# Designing a minibinder for a DUF924 protein

The target is a DUF924 domain-containing protein from Alphaproteobacteria.

Target sequence: MLKGMTPEKMTPADVLAFWRAAGREKWFGGGAAFDEEVRAALLPAHEAAVAGALDAWRETPEGALAWIILTDQVPRNVFRGTPRAFATDAGALAAAERAVERGFDGAPEIAPALRTFFYLPFMHAEDRAAQARGVDLYRALGQEEGMAFALVHKEIIDRFGRFPHRNPILGRQMSAEEQAYLDGGGFGG

Starting binder sequence: MEKLEQVIERMQLRYGDFLSLKTAAEYLEEKGLDADEMTDDEIFDAMLELVEEYVEERRERRKR

The predicted pose of the binder on its target:
């Protein structure tokens, strides 16, 4: 719990410190307990970002990254399995596009381990141009794992224009081709 | 198997929807690995290797 934060105020540094301290282990293995940690610590900030109260954060590298995490990552923990998990993806993408355009992802104050979070909104986008841009960003980053994931996501969007896995969550009708893709284990062949 | 499912769900939560539990389990079985004996990081690394192998196979097919 971030009890050390002032009662009515959270800063970009607080968000980034929380996210960095969680680390890969909790990002990929934290389970329901981590979801509750995220909810307790960051849900109010997520809601503030959605309401427009944190717009100024996007004017600095750390602020933009924190804002992107609040809109791209936090909903995925807090609203898992519901349409709301994806509802702020478009805003996160727009913020990421602007941040990259301004060079914020390369700013010296950005911890290397967190840099990928500037690019995840591109990988999450059901948009071919965003996917192509994301692959270029991961190529420039030089991390093999991020590049591999980016290429797989781009392939899905090039093929279907959307992520078939999201159809049940979003109430979208599954096409026969999409169903065959899912029946084959999620990799198109 | 519950541990493998949690890691897969978290990978998909972070990186997007691309991999089923079935495919992940088959990959580990093929490699002789038991998810119940692995750490979350080890499972993640194995799934990353699966994705990289898929990408490499697709690149080789396109060169044909």
């Amino acid at each position: 719990m971030l009890k050390g934060m002032t009662p009515e105020k959270m800063t970009p540094a607080d968000v980034l410190a929380f996210w960095r301290a969680a680390g890969r282990e909790k990002w990929f293995g934290g389970g329901a307990a981590f979801d509750e940690e995220v909810r307790a610590a960051l849900l109010p900030a997520h809601e503030a970002a959605v309401a427009g109260a944190l717009d100024a954060w996007r004017e600095t590298p750390e602020g933009a990254l924190a804002w992107i995490i609040l809109t791209d990552q936090v909903p995925r923990n807090v609203f898992r399995g519901t349409p709301r998990a994806f509802a702020t993806d478009a805003g996160a993408l727009a913020a990421a596009e602007r941040a990259v355009e301004r060079g914020f992802d390369g700013a010296p104050e950005i911890a290397p381990a967190l840099r990928t979070f500037f690019y995840l909104p591109f990988m999450h986008a059901e948009d071919r141009a965003a996917q192509a841009r994301g692959v270029d960003l991961y190529r420039a980053l030089g991390q093999e794992e991020g590049m591999a994931f980016a290429l797989v996501h781009k392939e899905i969007i090039d093929r279907f224009g959307r992520f078939p896995h999201r159809n049940p969550i979003l109430g979208r009708q599954m096409s026969a081709e999409e169903q065959a893709y899912l029946d084959g284990g999620g990799f198109g062949g | 198997m519950e541990k493998l499912e949690q890691v897969i769900e978290r990978m998909q939560l972070r990186y997007g929807d691309f991999l089923s539990l079935k495919t992940a389990a088959e990959y580990l079985e093929e490699k002789g690995l038991d998810a119940d004996e692995m750490t979350d990081d080890e499972i993640f690394d194995a799934m990353l290797e699966l994705v990289e192998e898929y990408v490499e196979e697709r690149r080789e097919r396109r060169k044909r």

Every structure and binding effect described here is computed, not measured.

## Helix 1 and the target surface around F28

Problem: The first candidate is R10D+D41S. Binder R10, in helix 1, lies against the target's F28–G31 loop and pairs with target D35, but sits near the like charge of target R80. Binder D41, in helix 3, pairs with target R24. How does predicted affinity compare with the starting design's?

Solution: It is far higher, so this candidate becomes the parent sequence, the design on which further replacements are made. D10 forms a salt bridge with target R80 and hydrogen bonds to the backbone of target G29, G30 and G31, while S41 makes no steady contact. Turning repulsion into attraction probably helps, though neither replacement is tested alone.

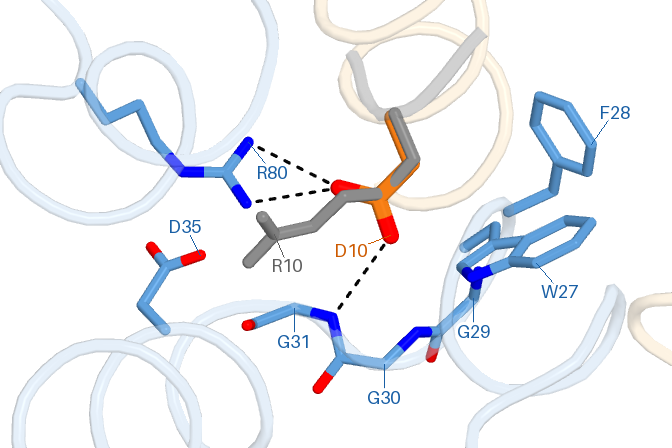
R10D beside target G29, G30, G31 and R80, with the old side chain gray, the new one orange and target residues blue. In every panel, a dashed line is a polar contact in that particular model; the text goes by what most predictions agree on, which may be fewer bonds.

Problem: Binder D10 holds the target's glycine loop and R80. Binder Y15, ending helix 1, nestles among target F28, L120, M123 and F149 and hydrogen bonds to target E145. Is D10Y+Y15W predicted to make the binder less sticky?

Solution: Yes, much less sticky. Y10 touches target G31, A32 and R80 without aspartate's salt bridge or glycine bonds. W15 reaches target T116 but gives up M123 and E145. Added bulk apparently cannot repay the lost polar interactions.

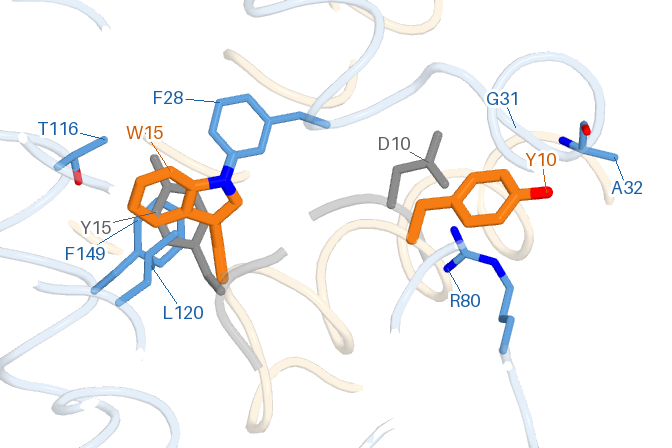
D10Y+Y15W with target F28, G31, R80, L120 and F149.

Problem: Binder R14 hydrogen bonds to target W27, Q73 and N77. On helix 3, binder L48 and V51 cover target E145, A148 and F149. Which way does computed binding move with R14W+L48H+V51L?

Solution: Sharply downward. W14 gains contacts with target T116, F117 and L120 but loses the bonds to W27 and N77. H48 leaves target F149, and L51 trades target A148 for F187. The site around position 14 may need arginine's spread of hydrogen-bond donors, although the other replacements could share the cost.

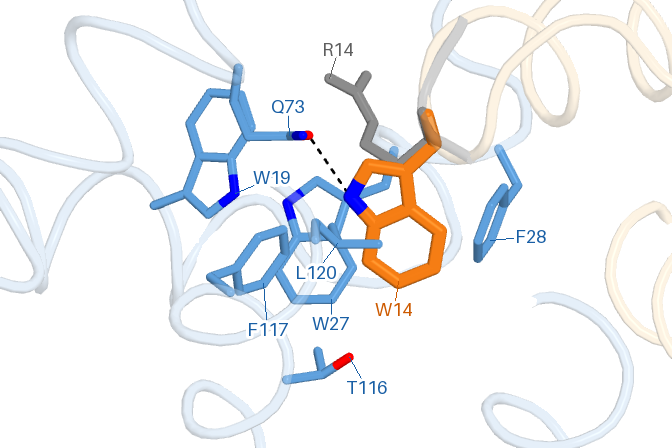
R14W among target W19, W27, F28, Q73 and F117.

## The binder's loop and its neighboring helices

Problem: In the loop after helix 1, binder D17 touches target H165, and binder F18 rests on target F149, V152, H153 and F187. Binder V55, in helix 3, meets target A148 and L151. D17H+F18Q+V55L: keep or toss, on predicted binding?

Solution: Toss; modelled binding worsens. The loop residues swap surroundings, with H17 against target F149 and F187 and Q18 bonded to target H165. L55 adds target V152. A likely cost is leaving a largely hydrophobic patch to a more polar side chain.

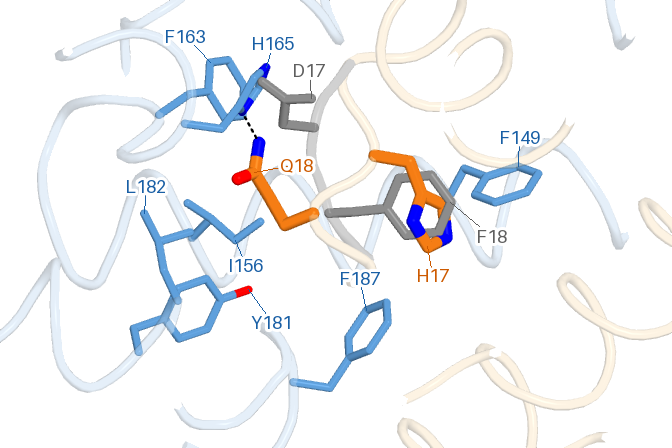
D17H+F18Q near target F149, H165, Y181 and F187.

Problem: Binder loop residue S20 hydrogen bonds to target G185. Binder Y54, in helix 3, lies on target V152 and F187 and bonds to target E155. How does S20H+Y54K compare with the parent sequence in expected affinity?

Solution: It falls short. H20 touches target G185 without bonding to it, and K54 meets target F187 and G188 but neither V152 nor E155. Lost hydrogen bonds at either position could explain the decline.

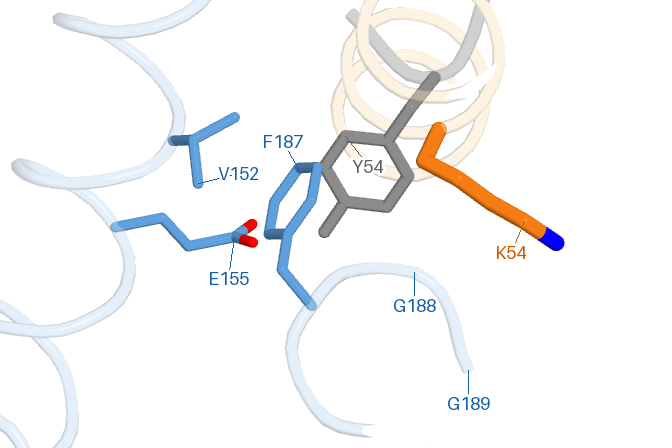
Y54K beside target V152, E155, F187 and G188.

Problem: Binder Q6, in helix 1, touches target G31; the backbone of binder G16, in the loop, bonds to target H153; and binder D45, in helix 3, pairs with target R24. Does Q6L+G16H+D45W reduce predicted stickiness?

Solution: Yes, greatly, and the binder can no longer be placed reliably on the target. Position 16 may need glycine's small size or backbone freedom, but there are no dependable contacts to check that against.

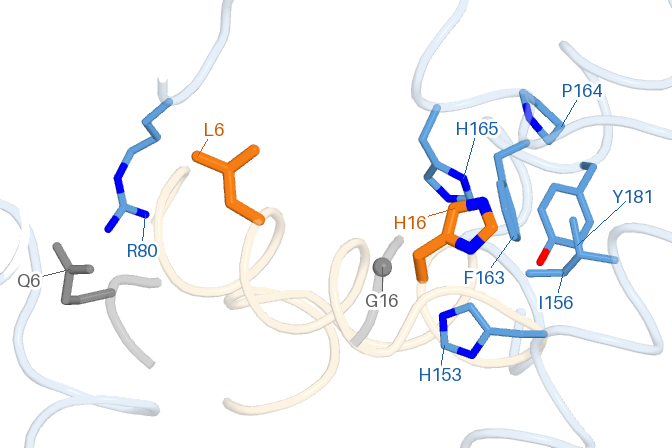
Q6L+G16H laid onto the parent sequence's pose, with target R80, H153, F163 and H165.

Problem: Binder D10 pairs with target R80, while binder L13, a helical turn along, leans on target R76, N77 and R80. In which direction does D10K+L13I shift modelled binding?

Solution: Downward. K10 still bonds to target G29 but loses the bonds to G30 and G31 and the salt bridge. I13 lets go of target N77. Returning a positive charge to the vicinity of target R80 is the likelier cause.

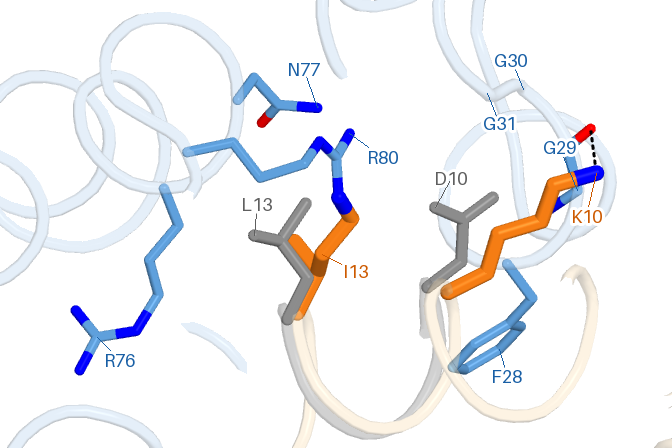
D10K+L13I with target G29, G31, R76, N77 and R80.

Problem: Binder E9, in helix 1, only grazes target R80, and binder V55 sits against target A148 and L151. Do the predictions say keep or toss for E9Q+V55Y?

Solution: Toss; computed binding weakens. Q9 remains peripheral, while Y55 hydrogen bonds to target L151, V152 and E155. However, binder G16 and S20 lose backbone bonds, and binder Y54 leaves target V152. The larger ring may win its contacts by shifting the rest of the interface.

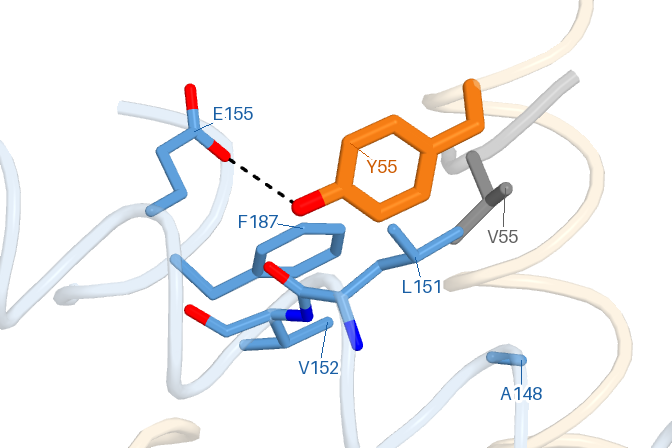
V55Y among target A148, L151, V152, E155 and F187.

## Where helix 1 meets the loop

Problem: Binder D10 grips the target's glycine loop, binder Y15 sits between target F28 and F149, and binder R58, in helix 3, pairs with target E155. How does D10L+Y15N+R58K compare with the parent sequence in predicted affinity?

Solution: It falls far short, and no trustworthy bound arrangement emerges. Plausibly, leucine cannot supply the polar bonds at position 10, and asparagine is too small and polar for position 15.

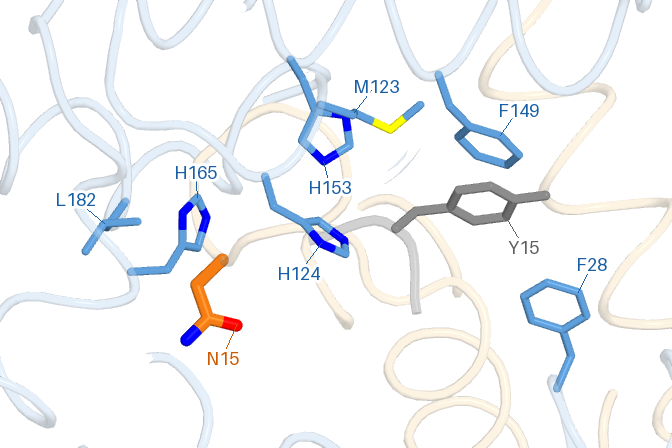
Y15N overlaid on the parent sequence's pose, near target F28, M123, F149 and H153.

Problem: Binder Y15 and G16 both bond through their backbones to target H153, and the tyrosine ring occupies a hydrophobic pocket. Should we expect a less sticky binder from Y15N+G16T?

Solution: Yes, far less sticky by prediction, with its position on the target uncertain. Asparagine may underfill the pocket, and branched threonine may strain the turn. Each resembles an earlier setback, but neither is isolated.

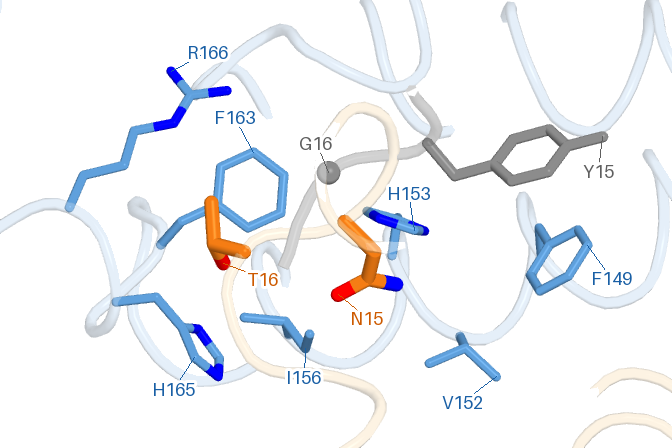
Y15N+G16T superimposed on the parent sequence's pose, with target F149, H153 and H165.

Problem: Binder L13 contacts target R76, N77 and R80, and binder D17 contacts target H165. Which way, if any, does L13I+D17G move computed binding?

Solution: There is no clear change, and the parent sequence stays. I13 keeps those neighbors and adds a backbone bond to target R76. G17 bonds to target H153, while binder F18 moves from target F149, V152 and H153 to L182 and G185. Gains and losses may cancel, and aspartate seems dispensable at position 17.

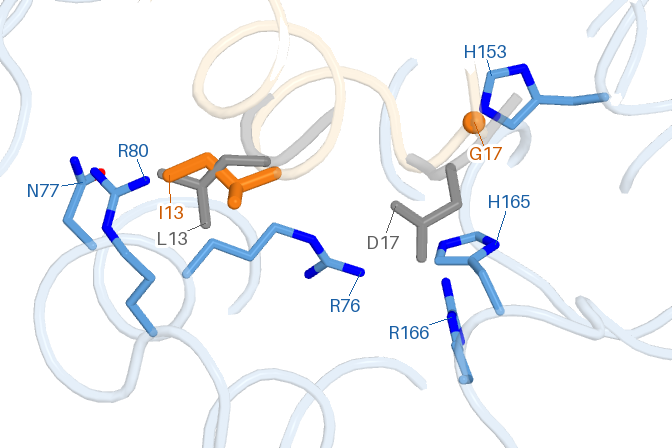
L13I+D17G with target R76, N77, R80, H153 and H165.

Problem: Binder E9 skims target R80, while binder R14 reaches target W19, W27, F28, Q73 and N77. E9K+R14N: keep or toss, on modelled binding?

Solution: Toss; predicted binding is much worse. K9 hardly engages the target. N14 bonds to target Q73 and H124 but misses W19, W27 and N77, and binder D10 loses part of its hold on the glycine loop. Asparagine probably lacks the reach, and lysine near target R80 may add a penalty.

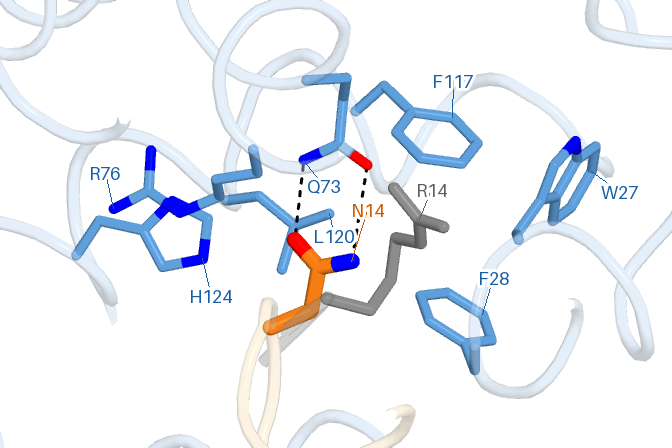
R14N among target W27, F28, Q73 and H124.

## Along helix 3

Problem: Binder V7, in helix 1, brushes target F28, and binder Y54 spans target V152, E155 and F187. Where does V7K+Y54A stand against the parent sequence in computed affinity?

Solution: Below it. K7 makes only glancing contact, and A54 retains just target F187. Binder D10 and D45 also lose polar interactions. Together with the earlier lysine at 54, this suggests that tyrosine's ring and hydroxyl are useful there.

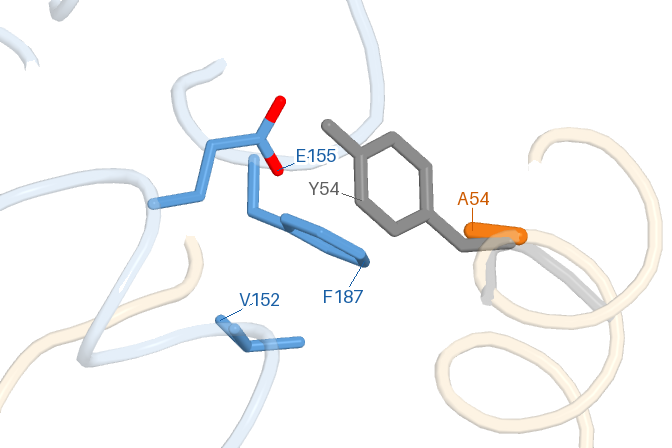
Y54A beside target V152, E155 and F187.

Problem: Binder F44 lies against target R24, F28 and E145, and binder V55 against target A148 and L151. Does F44L+V55I lower predicted stickiness?

Solution: Yes, it does. L44 loses target E145, I55 adds target V152, and binder Y15 and G16 lose hydrogen bonds. Both replacements are hydrophobic, so shape probably matters: leucine may fill too little space, or isoleucine too much.

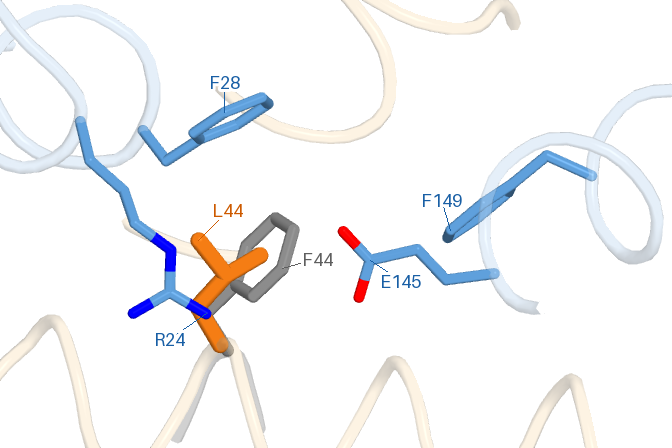
F44L with target R24, F28, E145 and F149.

Problem: Binder F44 covers target R24 and F28, and binder V51 covers target A148 and F149. What direction does expected binding take with F44N+V51E?

Solution: Steeply downward, with no convincing placement of the binder. Burying an amide and a charge against largely nonpolar surfaces presumably costs too much in lost hydration.

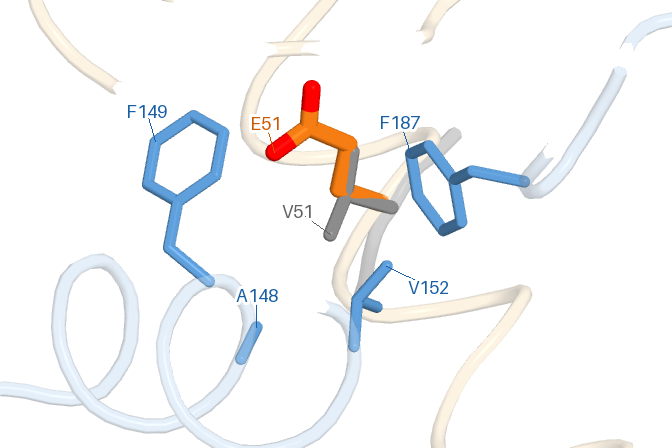
V51E near target A148, F149, V152 and F187.

## Around target F149 and H165

Problem: Binder Y15 occupies the pocket by target F28 and F149, binder D17 touches target H165, and binder T23, in helix 2, bonds to target G185. How does Y15M+D17L+T23P compare with the parent sequence in predicted affinity?

Solution: It outperforms the parent sequence and takes its place. M15 retains target F28, L120 and F149 and the backbone bond to H153. L17 takes over target F149, V152 and H153 from binder F18 and also meets target F187. P23 loses threonine's bond. Leucine's fit to the hydrophobic patch is a plausible source of the gain, though the replacements cannot be separated.

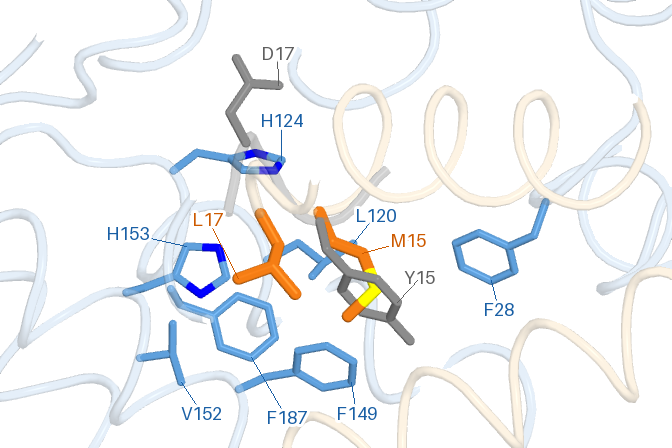
Y15M+D17L among target F28, L120, F149, V152, H153 and F187.

Problem: In helix 3, binder L48 touches target E145 and F149, and binder E52 sits against the like charge of target E145. L48A+E52I: keep or toss, on computed binding?

Solution: Keep; predicted binding improves, and this is now the parent sequence. A48 still touches target F149, and I52 rests on target E144 and E145. Removing a negative charge beside these glutamates likely relieves repulsion; alanine's own contribution is unknown.

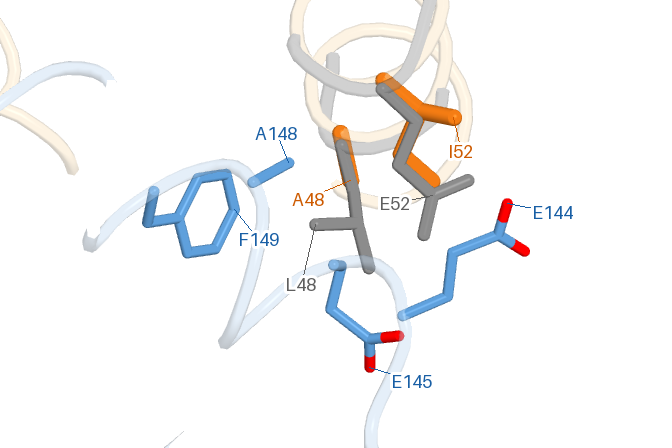
L48A+E52I beside target E144, E145, A148 and F149.

Problem: In helix 1, binder Q12 touches target H165. Binder L13 lies on target R76, N77 and R80, with a backbone bond to R76. Is Q12E+L13I predicted to make the binder less sticky?

Solution: No, stickier, and both replacements are kept. E12 hydrogen bonds to target H165, and binder E9 now pairs with target R80, although I13 loses target N77 and the backbone bond. Because L13I appears in worse, similar and better candidates, glutamate's bond to the histidine is the more tempting explanation.

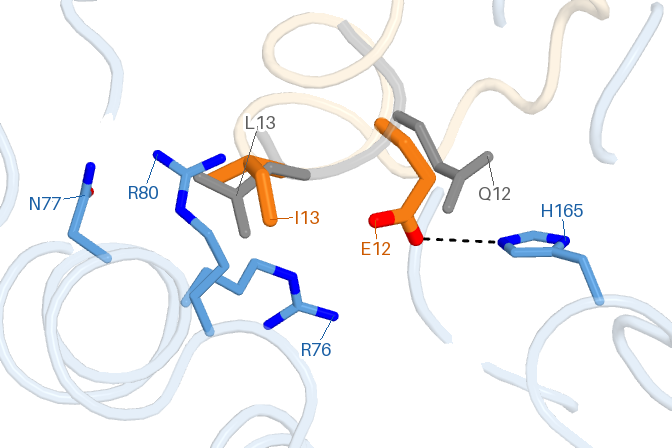
Q12E+L13I with target R76, N77, R80 and H165.

## The whole interface

The best design overall carries R10D+Q12E+L13I+Y15M+D17L+T23P+D41S+L48A+E52I and is predicted to bind far better than the start.

Final binder sequence: MEKLEQVIEDMEIRMGLFLSLKPAAEYLEEKGLDADEMTDSEIFDAMAELVIEYVEERRERRKR

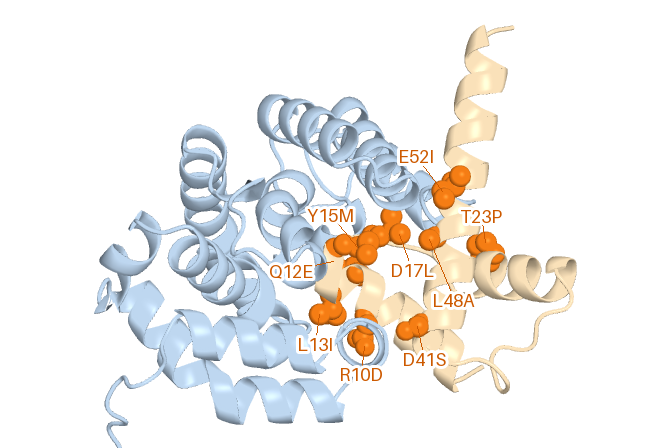
The final complex, with the target pale blue, the binder pale orange and side chains that differ from the start as orange spheres.

What does this target want? Replacements always come in groups here, so each preference is an inference. In helix 1, the predictions favor aspartate at 10 for the target's glycine loop and R80, glutamate at 12 for target H165, and arginine at 14 for target W27, Q73 and N77. Around the turn, they favor methionine or tyrosine at 15, glycine at 16, and a hydrophobic side chain from 17 or 18 over target F149 and V152.

Along helix 3, they favor phenylalanine at 44, compact valines at 51 and 55, an uncharged residue at 52 and tyrosine at 54. They argue against a positive charge at 10, tryptophan at 14 or 15, a short side chain at 14, extra bulk at 16 or 55, and small polar or charged residues at 15, 44 and 51.